The target was a DUF2922 domain-containing protein from Clostridium gasigenes.

Target sequence: MVERVLNMKFNDAAEGKFTFAIKDVKPEIKDEDIATAMESIITKDIFLSKGGKLRTKAEAKIVTKETTDVAL

Starting minibinder: GKFINGRYYVYDEKRGRYRPVPDTPIVRAARYLAKQAKGAARLRLASDEEGRELLERLLEISDDPELKKLAEQ

This is the structural model for those sequences.
Amino acid sequence: MVERVLNMKFNDAAEGKFTFAIKDVKPEIKDEDIATAMESIITKDIFLSKGGKLRTKAEAKIVTKETTDVAL
Amino acid sequence: GKFINGRYYVYDEKRGRYRPVPDTPIVRAARYLAKQAKGAARLRLASDEEGRELLERLLEISDDPELKKLAEQ
């Protein structure tokens, strides 16, 4: 089983960071799709960080975990 | 707004206090998405349409079955 989580990090208005995770990221997703989704999150102004509105994209990482059963 | 004991509240500027909001599909989506955020985060959800647009955008990059279920409501 392979689990893919996308961690998206944003800069807020107070120079703080805000991280938003999405589970089950599609394996065929491209960098531009991720960047577009992050811009939409900023533009829709739906999230409010402790430091205020989200301003810019800071980073994005896909974390992959593979779990394999071992026959006993 | 913010969640208190699993119920969503929005600030009512005319009354100067928070009031509860019905448990609509978009409020359920906001609750799920807030759990995916780290740190002291809030959702500022202005309308059902904004919430559905966000879900559609996220489903372009994710196969998360909970997101799919929320989008179908």

All structures and effects on binding described here were predicted by computer, not measured in a laboratory.

As I read the prediction, A30→M was a gain for binding. In the binder's first helix, alanine had made no lasting contact with the target, whereas methionine reached target I46. Nearby, binder L33 and A34 settled against target F47. The longer, flexible side chain probably helped cover this hydrophobic patch. This variant became the parent sequence, the best design so far and the base for further swaps.

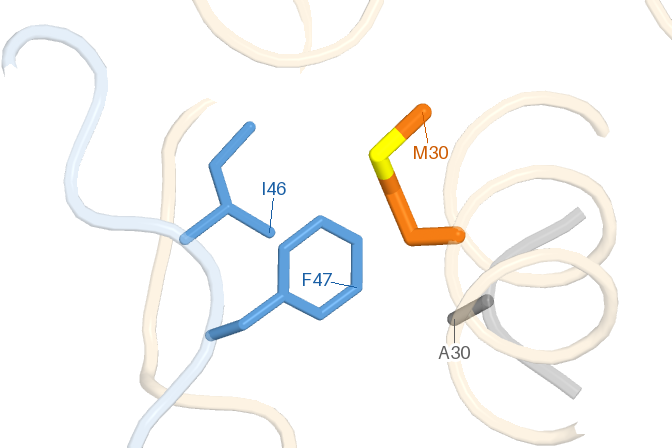
A30→M near target I46 and F47, with the old side chain gray, the new one orange and target residues blue. In every panel, a dashed line is a polar contact in that particular model; the discussion ignores those that don't recur across predictions.

With R42→K and E50→G swapped in, the binder was predicted to bind much like the parent sequence, which stayed in place. Strand position 42 held target L48 through a backbone hydrogen bond and packing, and lysine preserved both. E50, in the second helix, had only grazed target K44 and I46, so glycine apparently had little to lose.

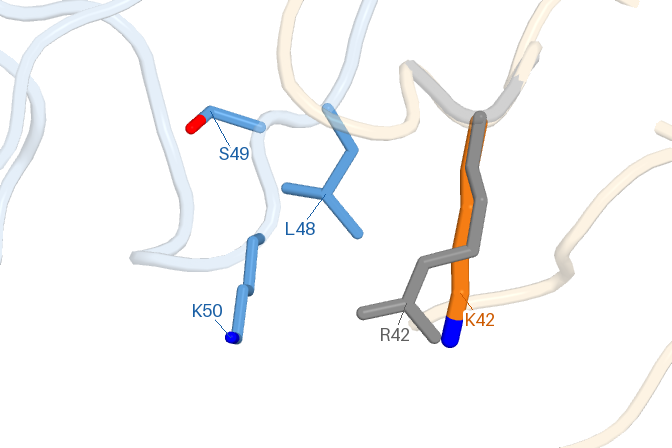
R42→K beside target L48, S49 and K50.

For L33→N with A46→R, the computed consequence was much weaker binding, and both were dropped. The loop arginine formed a salt bridge with target D45. In the first helix, asparagine still lay against target F20 and F47, but binder A34 lost F47. Putting a polar amide against aromatic rings was a plausible cost, though neither swap was tested alone.

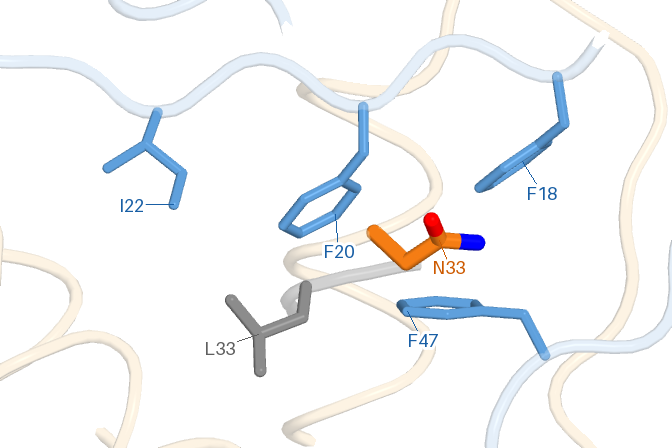
L33→N among target F18, F20, I22 and F47.

I read A40→E with G51→R as a predicted gain for binding. Both original residues had merely brushed the target. Now the loop glutamate rested against target K50, a suitably opposite charge, and the arginine in the second helix lay on target I46, presumably using its hydrocarbon stem. Either could have supplied the benefit, and both entered the parent sequence.

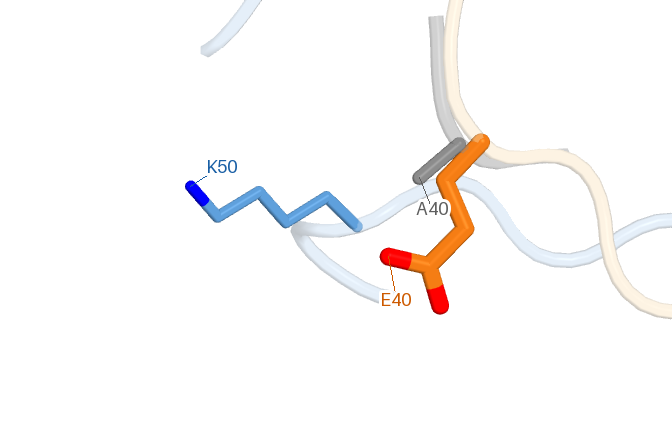
A40→E next to target K50.

Swapping in L43→Y left a far weaker binder in the prediction, so leucine stayed. This strand residue had sat on target F47. Tyrosine touched both F47 and I46, but binder R51 lost target I46 and binder Y11 lost target L48. The bulkier ring probably disturbed the fit around it, so its extra contact came at its neighbors' expense.

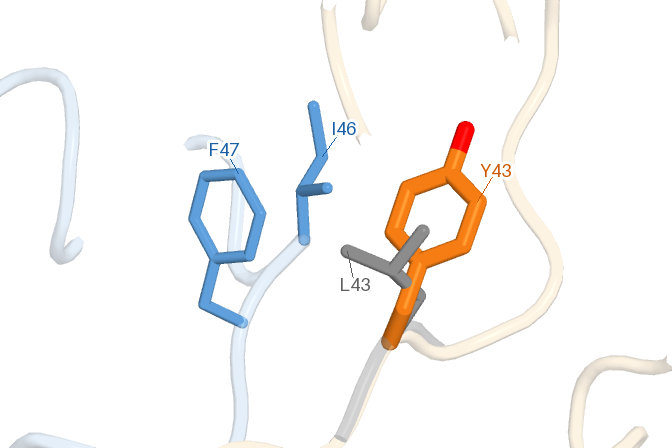
L43→Y with target I46 and F47.

When E13→Y and R51→K were tried together, modelled binding worsened, and the pair was set aside. Loop position 13 traded a like-charge encounter with target D45 for packing on target L48, while lysine kept the arginine's contact with target I46. These changes looked harmless or helpful, and the contacts did not explain the loss.

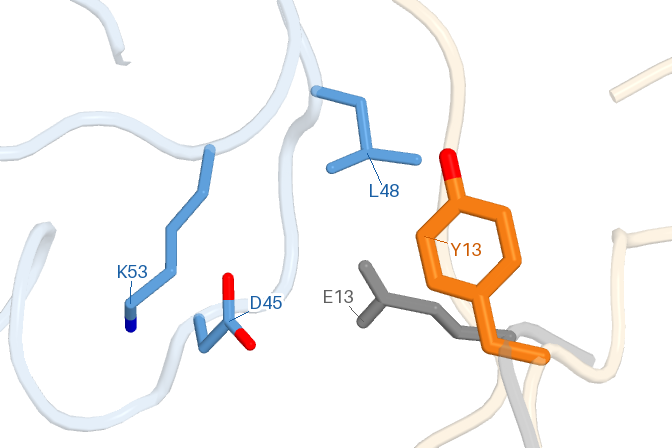
E13→Y near target D45, L48 and K53.

To my eye, A41→I was a non-event for predicted binding, and it was not kept. Alanine on the binder's strand had touched target F18, and isoleucine also reached F20, F47 and L48. Binder A34 lost target F47, however, so the larger side chain may have partly redistributed the packing. Touching more residues did not guarantee a better design.

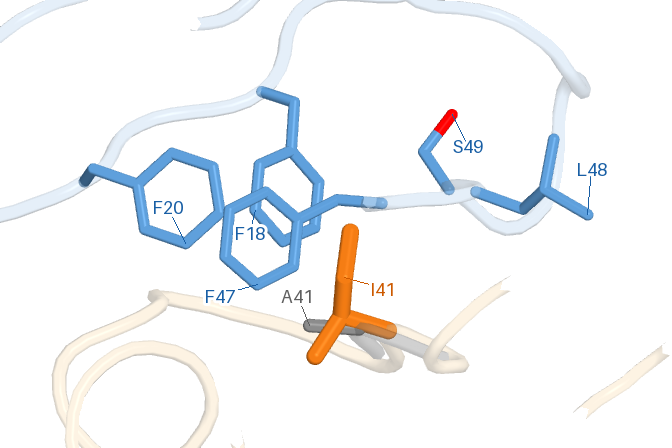
A41→I amid target F18, F20, F47, L48 and S49.

With Q36→V in place, the binder came out weaker in the prediction, and glutamine was retained. Q36, at the end of the first helix, had lain against target A21 and shared a backbone hydrogen bond with it. Valine scarcely reached A21, and binder L58 lost target I22. A side chain branched so close to the backbone may have shifted the helix end out of bonding position.

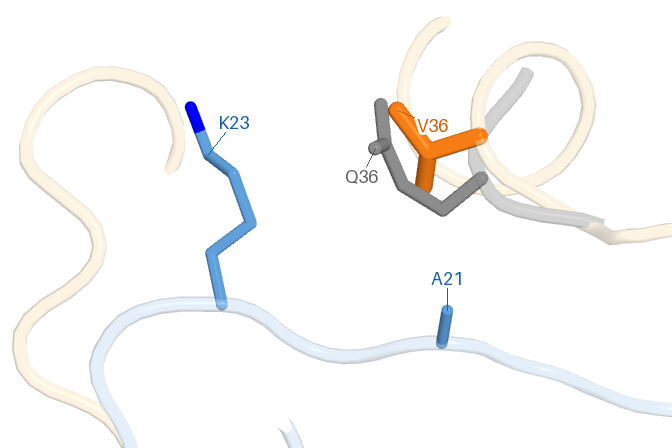
Q36→V beside target A21 and K23.

The computed consequence of L43→Y with R44→L was a steep fall in binding, and neither was adopted. Tyrosine this time only skimmed target I46. In the adjoining loop, leucine gave up the arginine's salt bridge to target D45 and its hydrogen bonds to the backbone of D45 and I46. Those losses looked costly, but L43→Y had already done great harm alone, leaving the share of R44→L unclear.

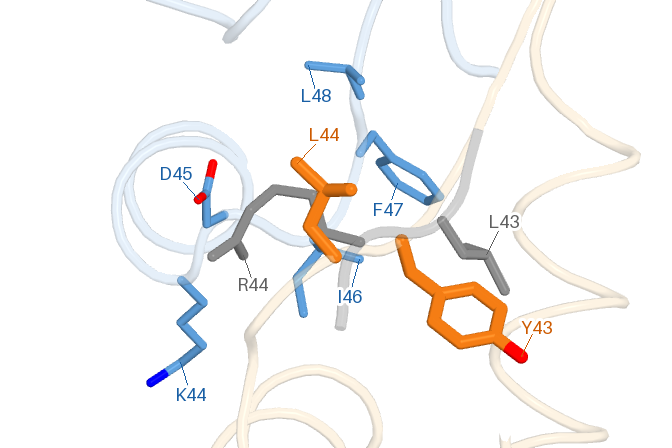
L43→Y and R44→L along target K44, D45, I46, F47 and L48.

As I saw it, L54→F with D64→P was a large predicted loss, and the parent sequence stood. L54, in the second helix, had nestled among target S40, I41, K44, I46 and F47. Phenylalanine kept most of these, but binder M30, R44 and R51 all stopped packing against target I46, which suggested crowding. Proline also loosened the contact of loop position 64 with target K23, so the blame could not be divided.

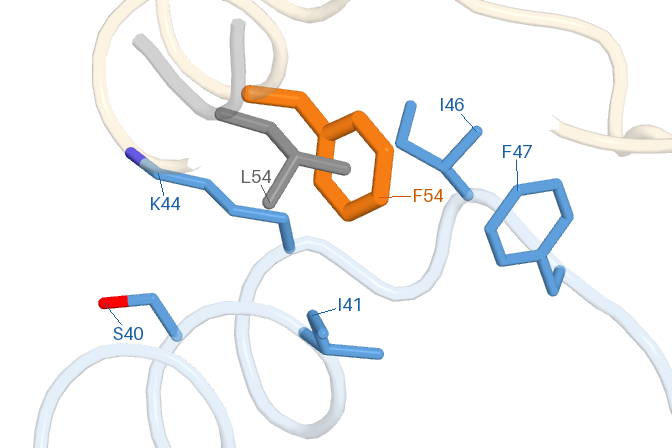
L54→F surrounded by target S40, I41, K44, I46 and F47.

Once Y32→A and E40→N went in, the binder ended up with much weaker predicted binding, and both were discarded. Y32, in the first helix, had made only glancing contact with target K23, while E40 had leaned on target K50. Neither replacement held a consistent contact. Binder Q36 also lost its backbone bond to target A21, and binder K38 its packing on target T19, suggesting that the stretch between the swaps had shifted.

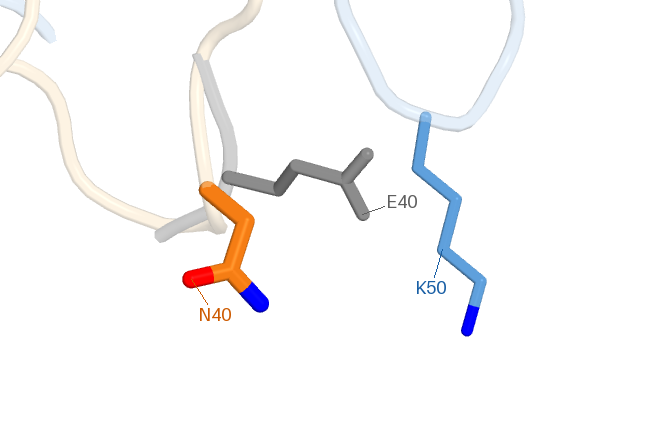
E40→N near target K50.

For L58→P with I61→V, the modelled result was far poorer binding, and the variant was dropped. In the second helix, L58 had rested on target I22, while I61 had touched target I29 and D33 and bonded to the backbone of K26. The variant could not be placed reliably on the target, so its contacts were unknown. Proline may have broken the helix, although the valine's effect was not separated.

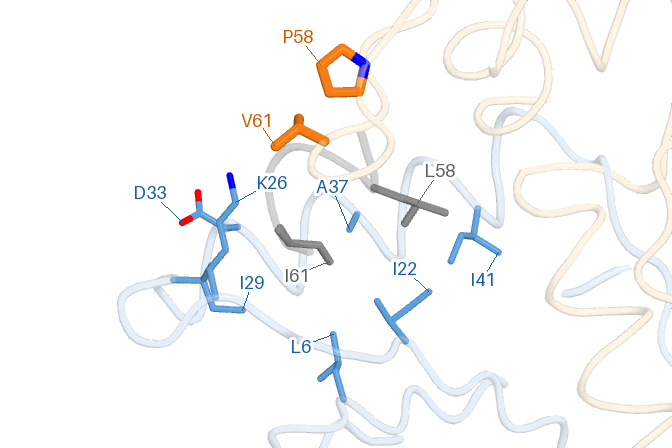
L58→P and I61→V laid onto the parent sequence's pose, near target I22, K26, I29 and D33.

I took D63→L with D64→Y to be a heavy loss for predicted binding, and both aspartates stayed. Loop position 63 kept its backbone bond to target D24 and its packing on target K26. Tyrosine remained against target K23 and removed a negative charge near target D24. With hydrogen bonds gained elsewhere too, the contacts offered no explanation for the decline.

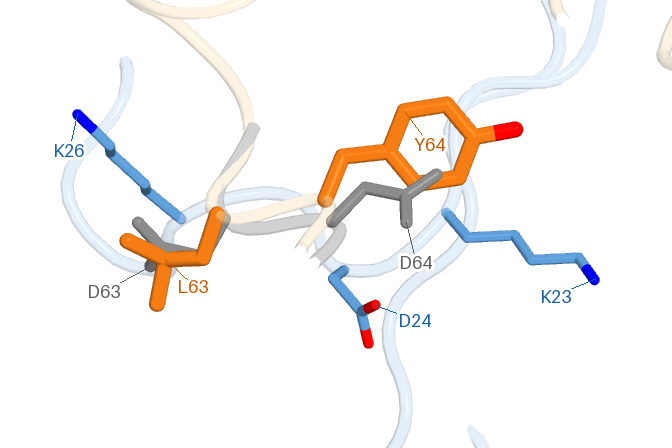
D63→L and D64→Y beside target K23, D24 and K26.

Swapping in A41→V and E50→D produced a binder expected to bind more strongly, and this became the parent sequence. Valine kept target F18 and added F47. Aspartate, though shorter than glutamate, turned a marginal contact with target K44 into packing and a salt bridge. The earlier neutral result for isoleucine at 41 made the salt bridge a tempting explanation, but valine might simply have fitted better.

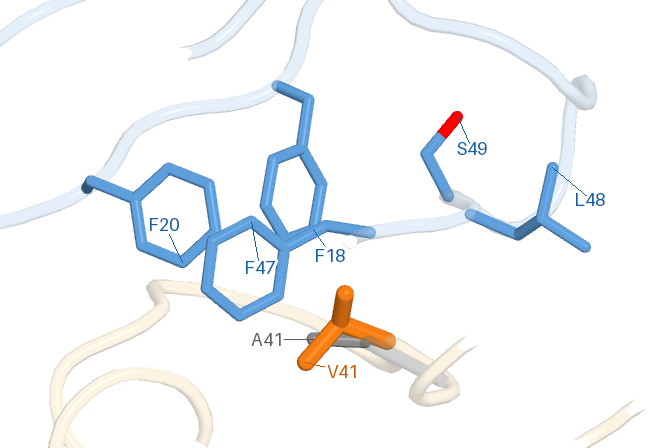
A41→V among target F18, F20, F47, L48 and S49.

In the case of E40→G with D50→E, computed binding worsened, and neither was carried forward. Restoring glutamate at 50 removed that position's salt bridge to target K44, consistent with the bridge being useful. E40 had only brushed the target in this parent sequence, but glycine could also have made its loop too flexible.

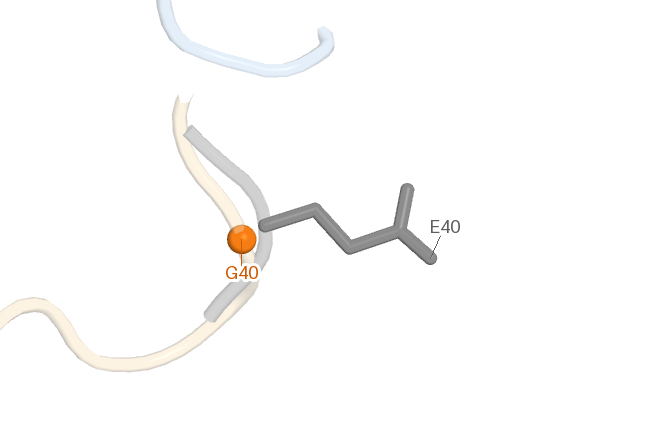
E40→G, with no target residue close enough to be drawn.

My reading of E40→F with L43→F was a large predicted loss, so the parent sequence remained. F40 lay against target K50, and F43 kept the leucine's contact with target F47. However, binder A34 and L54 both lost F47, and binder Y11 lost target L48. Although the swaps came together, the echo of L43→Y suggested that position 43 had too little room for an aromatic ring.

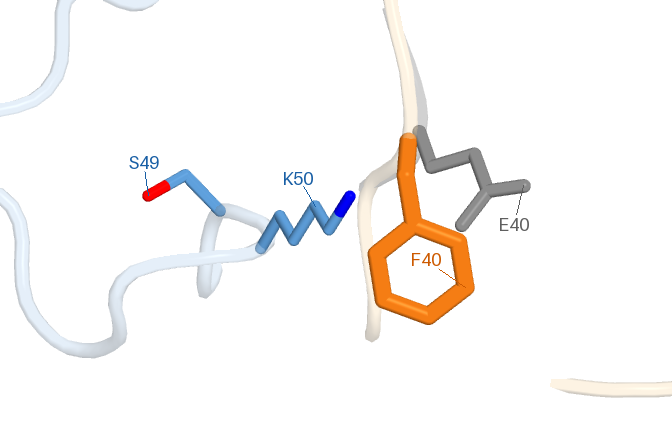
E40→F next to target S49 and K50.

With A46→L swapped in, the binder was predicted to be weaker, and alanine was kept. Leucine firmed up this loop position's faint contact with target I46, but binder M30 lost I46, while binder A34 and Y11 came away from target F47 and L48, respectively. The added bulk probably competed for a surface that was already well covered.

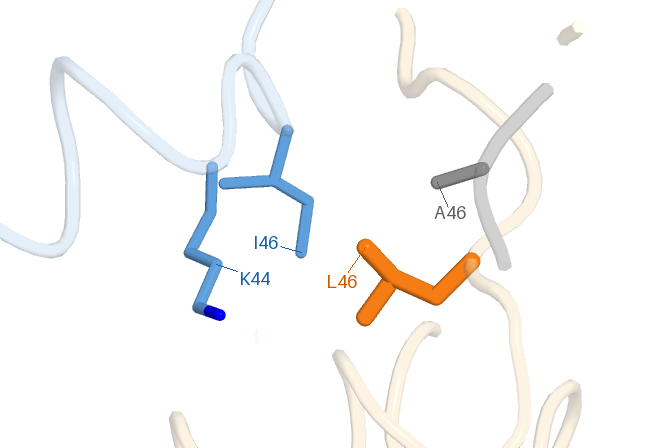
A46→L near target K44 and I46.

For R44→E together with D63→E, the predicted consequence was weaker binding, and both were rejected. Position 63 kept its contacts with target D24 and K26. Position 44 retained its backbone bond to target I46, but its salt bridge with target D45 became a meeting of negative charges, and its packing on I46 and L48 disappeared. The charge reversal was the likelier cause, though it was not isolated.

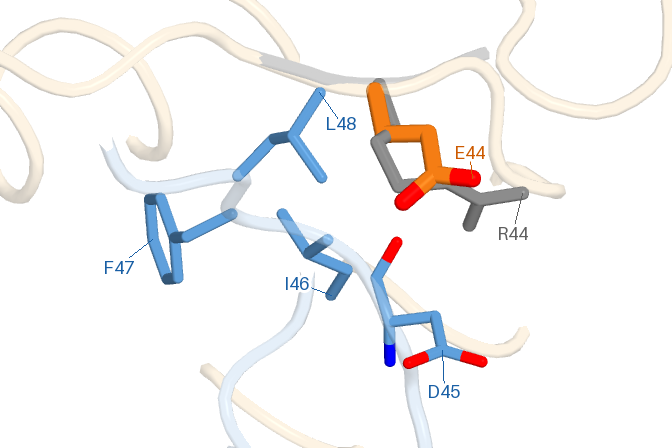
R44→E beside target D45, I46, F47 and L48.

The best design overall carried A30→M, A40→E, A41→V, E50→D and G51→R. It was predicted to bind far better than the starting minibinder, and its interface was modelled with confidence.

Final sequence: GKFINGRYYVYDEKRGRYRPVPDTPIVRAMRYLAKQAKGEVRLRLASDEDRRELLERLLEISDDPELKKLAEQ

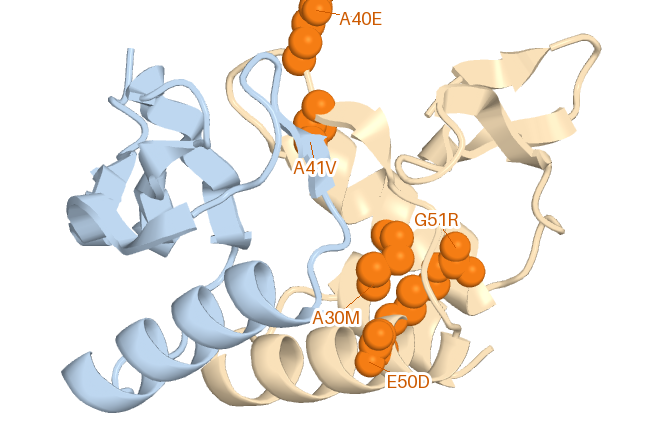
The whole final complex, with the target pale blue, the binder pale orange and side chains that differ from the start as orange spheres.

The predictions favored a binder that covered the target's hydrophobic patch of F18, F20, I46 and F47 with closely fitted, mostly aliphatic side chains. Binder M30 and R51 reached target I46, while binder L33, A34, V41, L43 and L54 gathered around target F47, and binder A37 lay on target F18 and F20. Binder L58 and I61 extended the packing to target I22 and I29.

Around this core, the predictions favored complementary charges: arginine at binder position 44 facing target D45, and the acidic binder residues D50 and E53 facing target K44. Glutamate at binder position 40 belonged to the best designs, though its own contribution was never isolated. Backbone hydrogen bonds tied binder Q36, K38, R42, R44, I61 and D63 to target A21, T19, L48, I46, K26 and D24, respectively, so the local backbone shape appeared worth preserving.

The clearest things to avoid in the binder, each tested alone, were tyrosine at 43, valine at 36 and leucine at 46. Paired swaps also cautioned against phenylalanine at 43 or 54, a polar residue at 33, an acid at 44, proline at 58 and replacing both aspartates at 63 and 64 with hydrophobic residues. Added bulk tended to improve predicted binding where it reached open surface, and to reduce it where several neighbors lost their hold on the target.